# Side-chain swaps in a minibinder against a DsrE family protein

A glycine, the one residue without a side chain, sits in a helix at the binding site of our target, a bacterial DsrE family protein. Around it lie hydrophobic and charged residues from helices, strands and a loop.

Target sequence: MAKNVAVVIQEDPRITHRPVEALRIALGLVAGSHVTTVILLGEAVRLLTNDIDDIIDLDILEKYLPSIEQLDIPFIVPKVFDISALSGKFSVQCESEDAVAAVIKSMDCTLVF

Starting minibinder, 74 residues: QESIKIRQFRSYAQDAIARRAVGDTKAQIKDLIEILREAFLAQMGLSDREKAQLEKAFNEALAEVDALPPDNNN

Structure prediction before any mutation:
């Protein structure tokens, strides 16, 4: 049964493999026909910028970002994030902390990384 | 000799089970574990051997949820 799922990524991709793996999991949820939204908090916003040379599993990220872009997977980032830093043609909404919390509460499932 | 992908699944399943401490119901925790299984089957490039390992890890995680105390607000 299709679910409305949030994938929240808050760990720093320079320190741990989990943020890049979370994007791969989000692609798996879309492949399973779930309505999937990715929420990037803190340093995880780096994943969508040009400043990615020092992230863990960069080769994997570069392999999967085109698919994320082609599928128009929606991203939510904090409202204070400088959208001019974005590297690609991603579907991105900037939202306040209160709006992010409301989105998470509306989901059937939320995964946190 | 479990593959690293299956160890990662087990780690995420444990994160889901830990939500019990913050009030998630057993049904909510099972839903998360089922979603994780689906994502792994769809996107993680599992061999037939790894798919069998995933089913074992999944069933063990569900059994662990069943063994938790009943949902109770009292």
């Amino acid at each position: 049964m299709a679910k409305n799922v949030a994938v929240v990524i808050q760990e720093d991709p320079r320190i741990t493999h989990r943020p890049v793996e979370a994007l791969r999991i989000a692609l798996g949820l879309v492949a399973g026909s779930h309505v999937t939204t990715v929420i990037l908090l803190g340093e995880a916003v780096r994943l969508l910028t040009n400043d990615i040379d020092d992230i863990i599993d960069l080769d994997i990220l570069e392999k999967y970002l085109p698919s994320i872009e082609q599928l128009d997977i929606p991203f939510i980032v904090p409202k204070v994030f400088d959208i001019s830093a974005l590297s690609g043609k991603f579907s991105v909404q900037c939202e306040s902390e209160d709006a992010v919390a409301a989105v998470i509460k509306s989901m059937d499932c939320t995964l946190v990384f | 000799q479990e593959s690293i992908k299956i160890r990662q699944f087990r780690s995420y399943a444990q994160d889901a089970i830990a939500r019990r401490a913050v009030g998630d119901t057993k049904a909510q925790i099972k839903d998360l574990i089922e979603i994780l299984r689906e994502a792994f089957l769809a996107q993680m490039g599992l061999s037939d051997r790894e798919k069998a390992q995933l089913e074992k890890a999944f069933n063990e995680a569900l059994a662990e949820v069943d063994a938790l105390p009943p949902d109770n607000n009292n």

All structures and binding changes here come from computer prediction rather than experiment. Each step makes one swap in the binder and compares the result with the working design, the best so far. Only swaps described as kept carry forward.

## Step 1

Q: Asp31, in the binder's second helix, rests against target Lys3. What does p.Asp31Ala do?

A: Predicted binding is weaker. The model cannot place this variant with confidence, so losing an acid beside the positive lysine is only a plausible explanation.

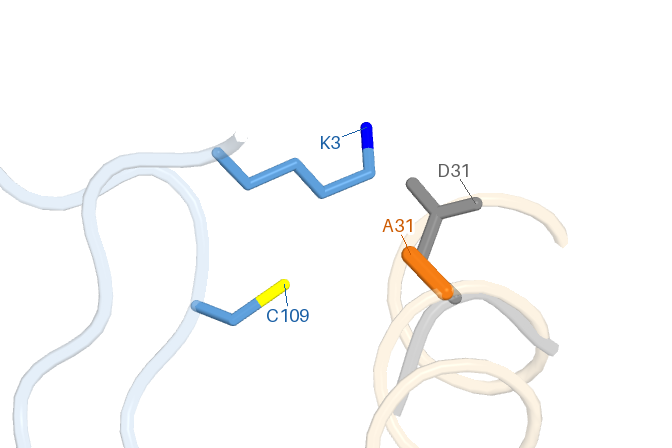
The p.Asp31Ala swap, with the old side chain in gray, the new in orange, and target Lys3 and Cys109 in blue. Only one of the repeated predictions is pictured each time, with dashes for its possible hydrogen bonds; some don't hold up in repeat predictions, and the text doesn't count them.

## Step 2

Q: Binder Gln43, late in helix 2, touches target Arg24, Leu27 and Gly28, and its backbone hydrogen-bonds to Arg24. How does p.Gln43Val fare?

A: The prediction is essentially unchanged. Valine gives up Leu27 but retains the other contacts, including the backbone bond, which suggests that the glutamine amide matters little.

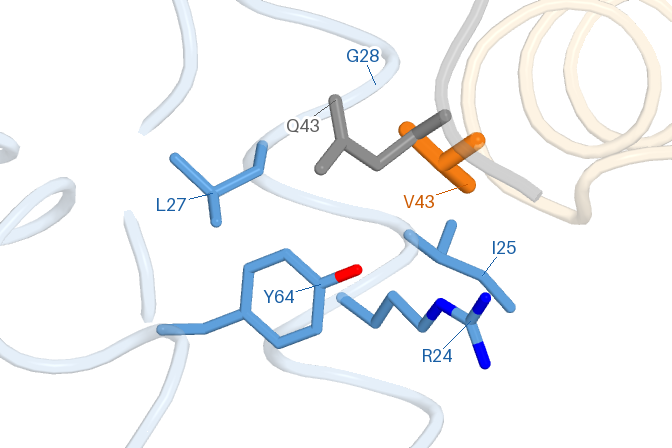
The p.Gln43Val swap near target Arg24, Leu27 and Gly28.

## Step 3

Q: Binder Leu32, in helix 2, meets Cys109 on a target strand. What follows from p.Leu32Val?

A: A predicted gain, and the swap is kept. Valine contacts target Leu111 instead. A shorter hydrophobic side chain probably fits more comfortably against this strand.

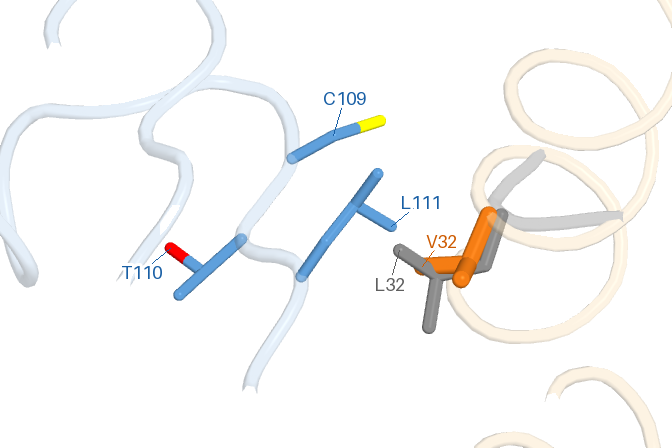
The p.Leu32Val swap beside target Cys109, Thr110 and Leu111.

## Step 4

Q: Binder Ile35, in helix 2, lies among target Lys3, Leu29, His34 and Cys109. What happens with p.Ile35Tyr?

A: It is expected to hurt. Tyrosine additionally reaches target Val5, but binder Val32 loses target Leu111. The ring may be too bulky to fit without disturbing its neighbor.

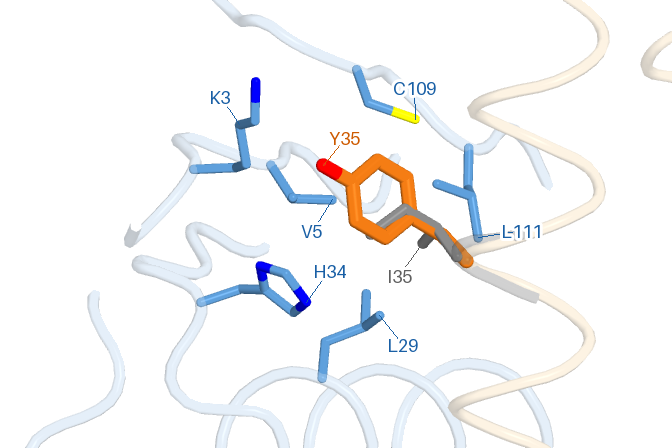
The p.Ile35Tyr swap among target Lys3, Val5, Leu29, His34 and Cys109.

## Step 5

Q: Binder Asp15, in helix 1, forms a salt bridge with target Arg18. What is the effect of p.Asp15Gln?

A: The swap is predicted to weaken binding. A hydrogen bond replaces the salt bridge, and binder Ile35 loses target Lys3. A neutral amide is probably a poorer partner for arginine than a negative carboxylate.

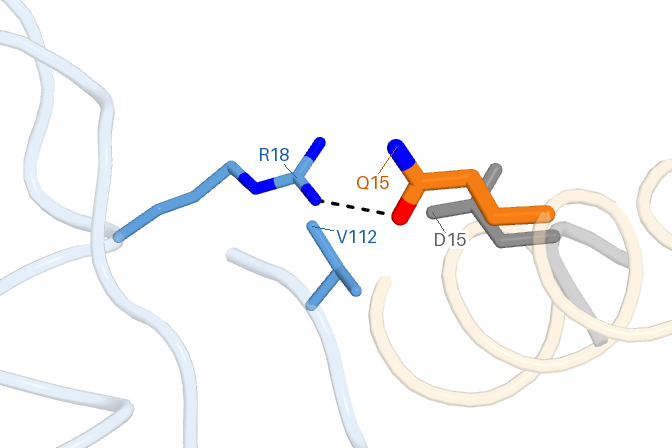
The p.Asp15Gln swap with target Arg18 and Val112.

## Step 6

Q: Binder Gln43 still lies against target Arg24, Leu27 and Gly28. What comes of p.Gln43Tyr?

A: The result is a predicted loss. Tyrosine reaches target Tyr64, but the backbone bond to Arg24 disappears and binder Met44 loses target Glu21. Accommodating the ring may shift this end of the helix.

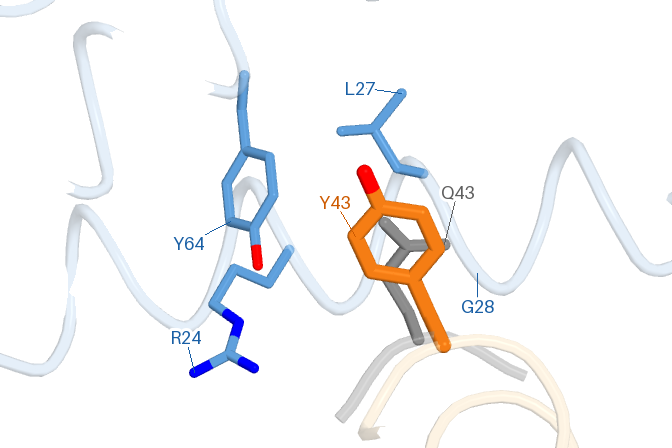
The p.Gln43Tyr swap near target Arg24, Leu27, Gly28 and Tyr64.

## Step 7

Q: Binder Ile35 contacts target Lys3, Leu29, His34 and Cys109. How does p.Ile35Gln compare?

A: This variant is less likely to bind, by the model. Glutamine hydrogen-bonds to His34 but no longer touches Lys3. The new bond probably does not repay the cost of putting a polar group beside hydrophobic Leu29.

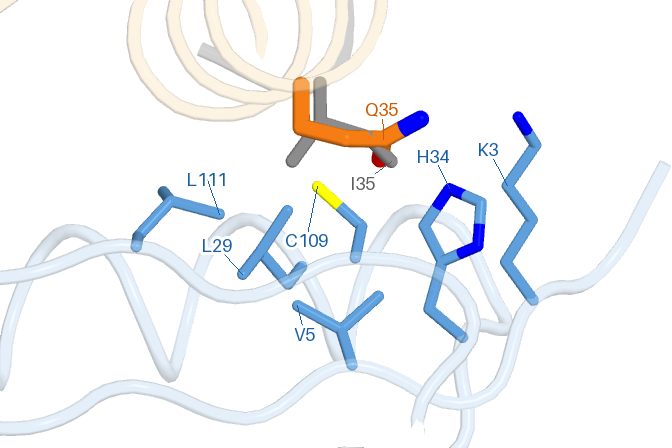
The p.Ile35Gln swap among target Lys3, Leu29, His34 and Cys109.

## Step 8

Q: Binder Val32 sits against target Leu111. What does p.Val32His bring?

A: A large predicted loss. No reliable bound arrangement emerges, so there are no new contacts to interpret. Histidine may be too large or too polar for this spot.

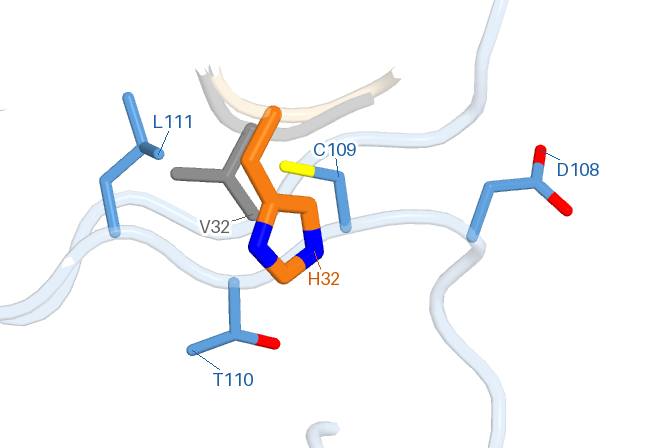
The p.Val32His swap beside target Asp108, Cys109, Thr110 and Leu111.

## Step 9

Q: In the working design, Gln8 of helix 1 hydrogen-bonds to target His17. What happens with p.Gln8His?

A: Predicted binding is much stronger, and the swap is kept. Histidine lies against target His17 and Glu21 and hydrogen-bonds to both, although binder Ile35 loses target Lys3. The ring likely helps by combining a flat packing surface with nitrogens that can donate or accept hydrogen bonds.

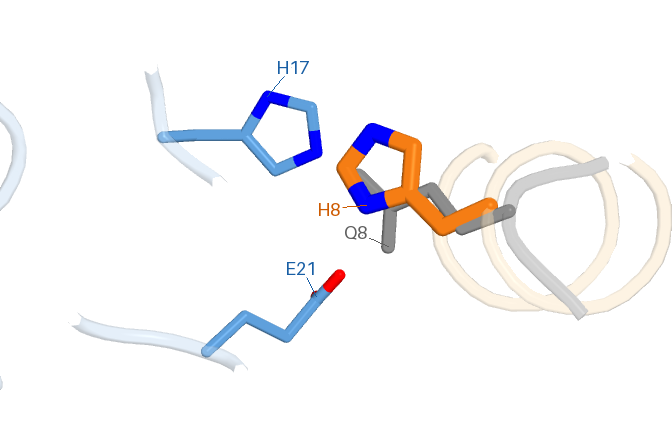
The p.Gln8His swap with target His17 and Glu21.

## Step 10

Q: Binder Val32 now touches target Cys109 and Leu111. How does p.Val32Phe fare?

A: It is predicted to weaken binding greatly. Phenylalanine adds target Thr110, but binder Arg19 loses its hydrogen bond to that residue's backbone. Binder Ile35 trades target Val5 and Leu111 for Lys3, while binder Leu36 gains target Ile25. Since both polar and hydrophobic rings do badly here, size is the likely problem.

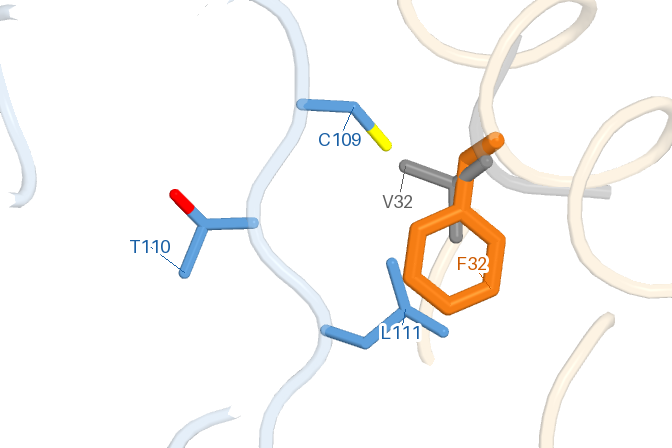
The p.Val32Phe swap beside target Cys109, Thr110 and Leu111.

## Step 11

Q: Pro69, in a binder loop, makes no consistent contact with the target. What does p.Pro69Asp do?

A: Predicted binding stays about level. Aspartate finds no lasting partner either, presumably because this loop lies away from the interface.

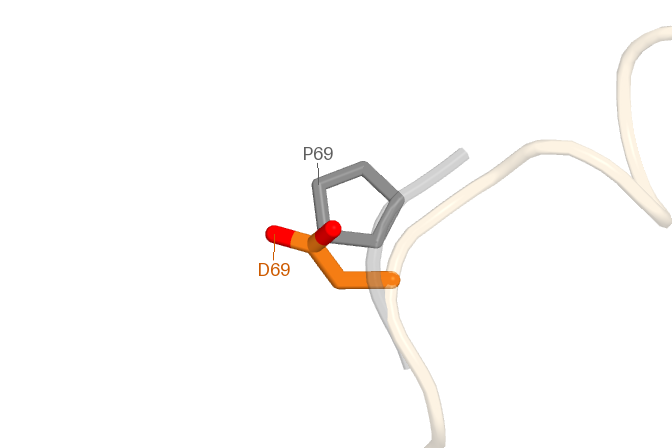
The p.Pro69Asp swap, with no target residue near enough to draw.

## Step 12

Q: Binder Ala39, in helix 2, nestles against target Ile25, Gly28 and Leu29. What follows from p.Ala39Arg?

A: The variant is far less likely to bind, by the model, and its placement is uncertain. Glycine lets helices approach closely, probably leaving no room for a long, charged side chain.

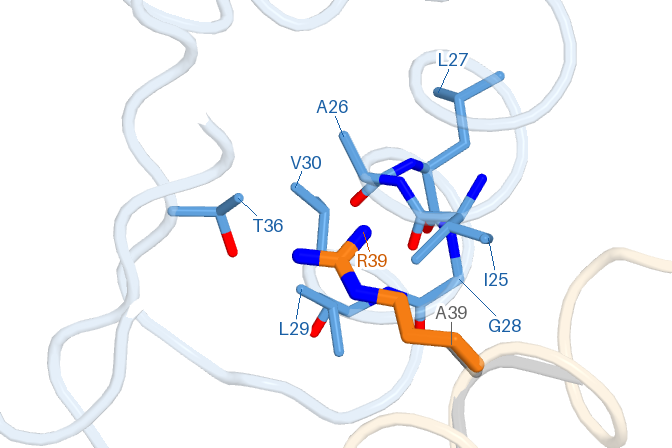
The p.Ala39Arg variant laid onto the earlier design's pose, near target Ile25, Gly28 and Leu29.

## Step 13

Q: Binder Ile35 now meets target Val5, Leu29, His34 and Leu111. What is the effect of p.Ile35Leu?

A: The swap is expected to help, and it is kept. Leucine exchanges Leu111 for target Cys109, which binder Asp31 also gains and binder Val32 loses. Binder Met44 picks up target Ile25. Leucine matches isoleucine in size, so its different branching probably improves the fit.

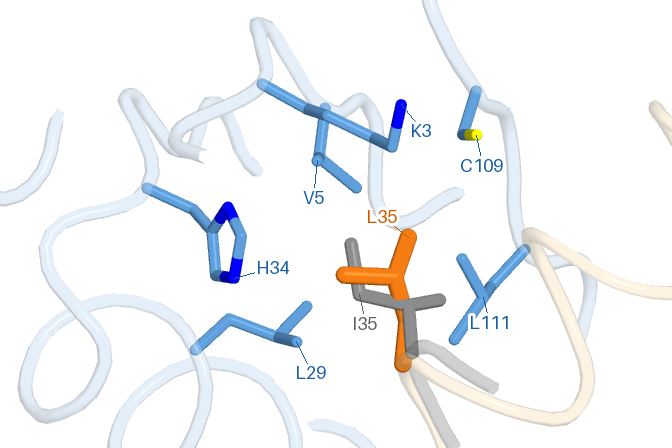
The p.Ile35Leu swap among target Val5, Leu29, His34, Cys109 and Leu111.

## Step 14

Q: Binder Leu35 touches target Val5, Leu29, His34 and Cys109. What comes of p.Leu35Tyr?

A: Predicted binding is weaker. Tyrosine adds target Lys3, but binder Val32 switches from target Leu111 to Cys109, and binder Asp31 loses Cys109. As in step 4, the ring seems to unsettle nearby packing.

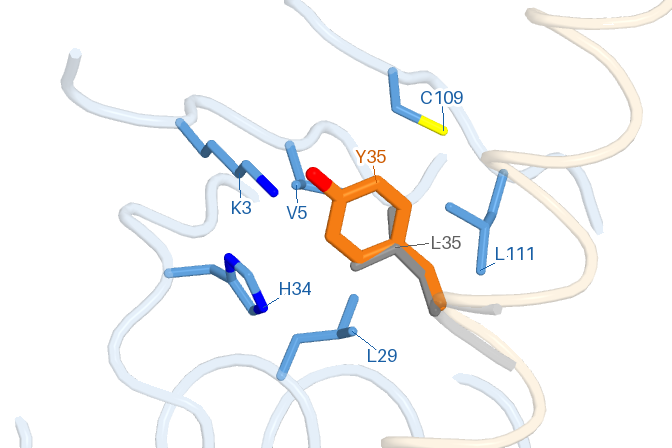
The p.Leu35Tyr swap among target Lys3, Val5, Leu29, His34 and Cys109.

## Step 15

Q: Binder Gln43 contacts target Arg24, Leu27 and Gly28. How does p.Gln43Tyr fare now that the working design carries His8 and Leu35?

A: It makes little predicted difference. Tyrosine stops packing against Arg24 and adds target Ala31 and Tyr64. The backbone bond to Arg24 survives, as it does with valine, which may explain the contrast with step 6.

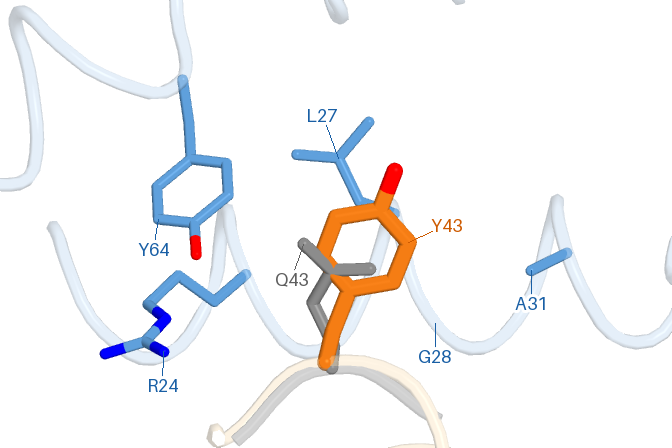
The p.Gln43Tyr swap near target Arg24, Leu27, Gly28, Ala31 and Tyr64.

## Step 16

Q: Binder Asp15 pairs with target Arg18 in a salt bridge. What does p.Asp15Glu bring?

A: Predicted binding is about the same. Glutamate preserves the bridge. Together with step 5, this suggests that charge matters more here than length.

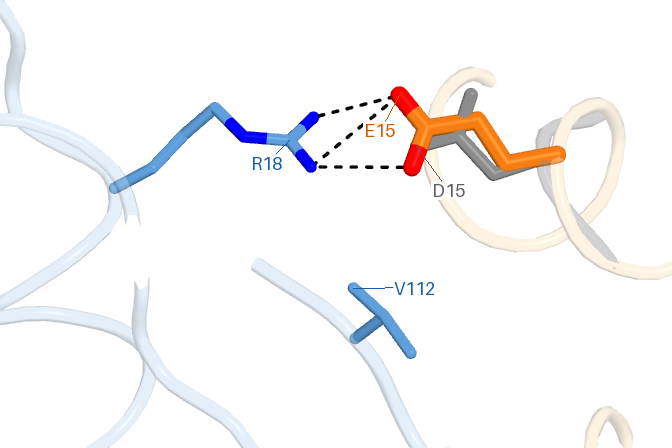
The p.Asp15Glu swap with target Arg18 and Val112.

## The best design

The best design carries p.Gln8His + p.Leu32Val + p.Ile35Leu. Its interface is modelled with confidence, and its predicted binding is far stronger than that of the starting design.

Final sequence: QESIKIRHFRSYAQDAIARRAVGDTKAQIKDVIELLREAFLAQMGLSDREKAQLEKAFNEALAEVDALPPDNNN

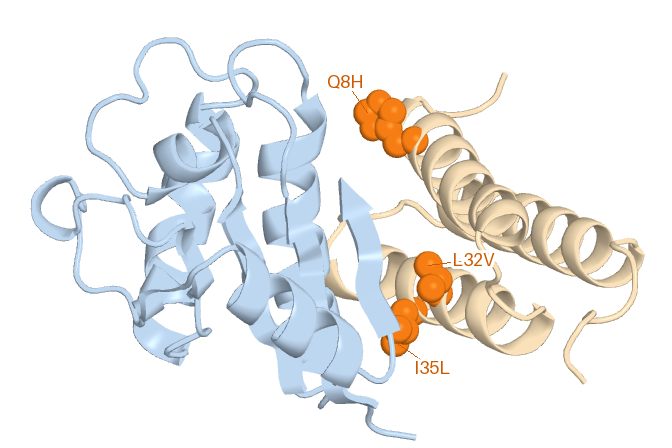
The final complex, with the target pale blue, the binder pale orange and side chains that differ from the start as orange spheres.

## What this target wants

On binder helix 1, the predictions favor histidine at position 8, facing target His17 and Glu21, and an acid at 15, facing target Arg18. On helix 2, they favor aspartate at 31 by target Lys3, compact valine at 32 against target Leu111, leucine at 35 by target Val5 and Leu29, and small alanine at 39 over target Gly28. Binder position 43 appears tolerant as long as its backbone bond to target Arg24 holds.

Binder Tyr12, Arg19, Leu36, Glu38, Phe40, Ala42 and Met44 complete the modelled interface, though no swap tests them.

The predictions argue against rings at binder position 32, tyrosine or glutamine at 35, arginine at 39, and removing the charge at 15 or 31. Overall, they favor side chains that fit the space over larger ones that merely reach more of the target.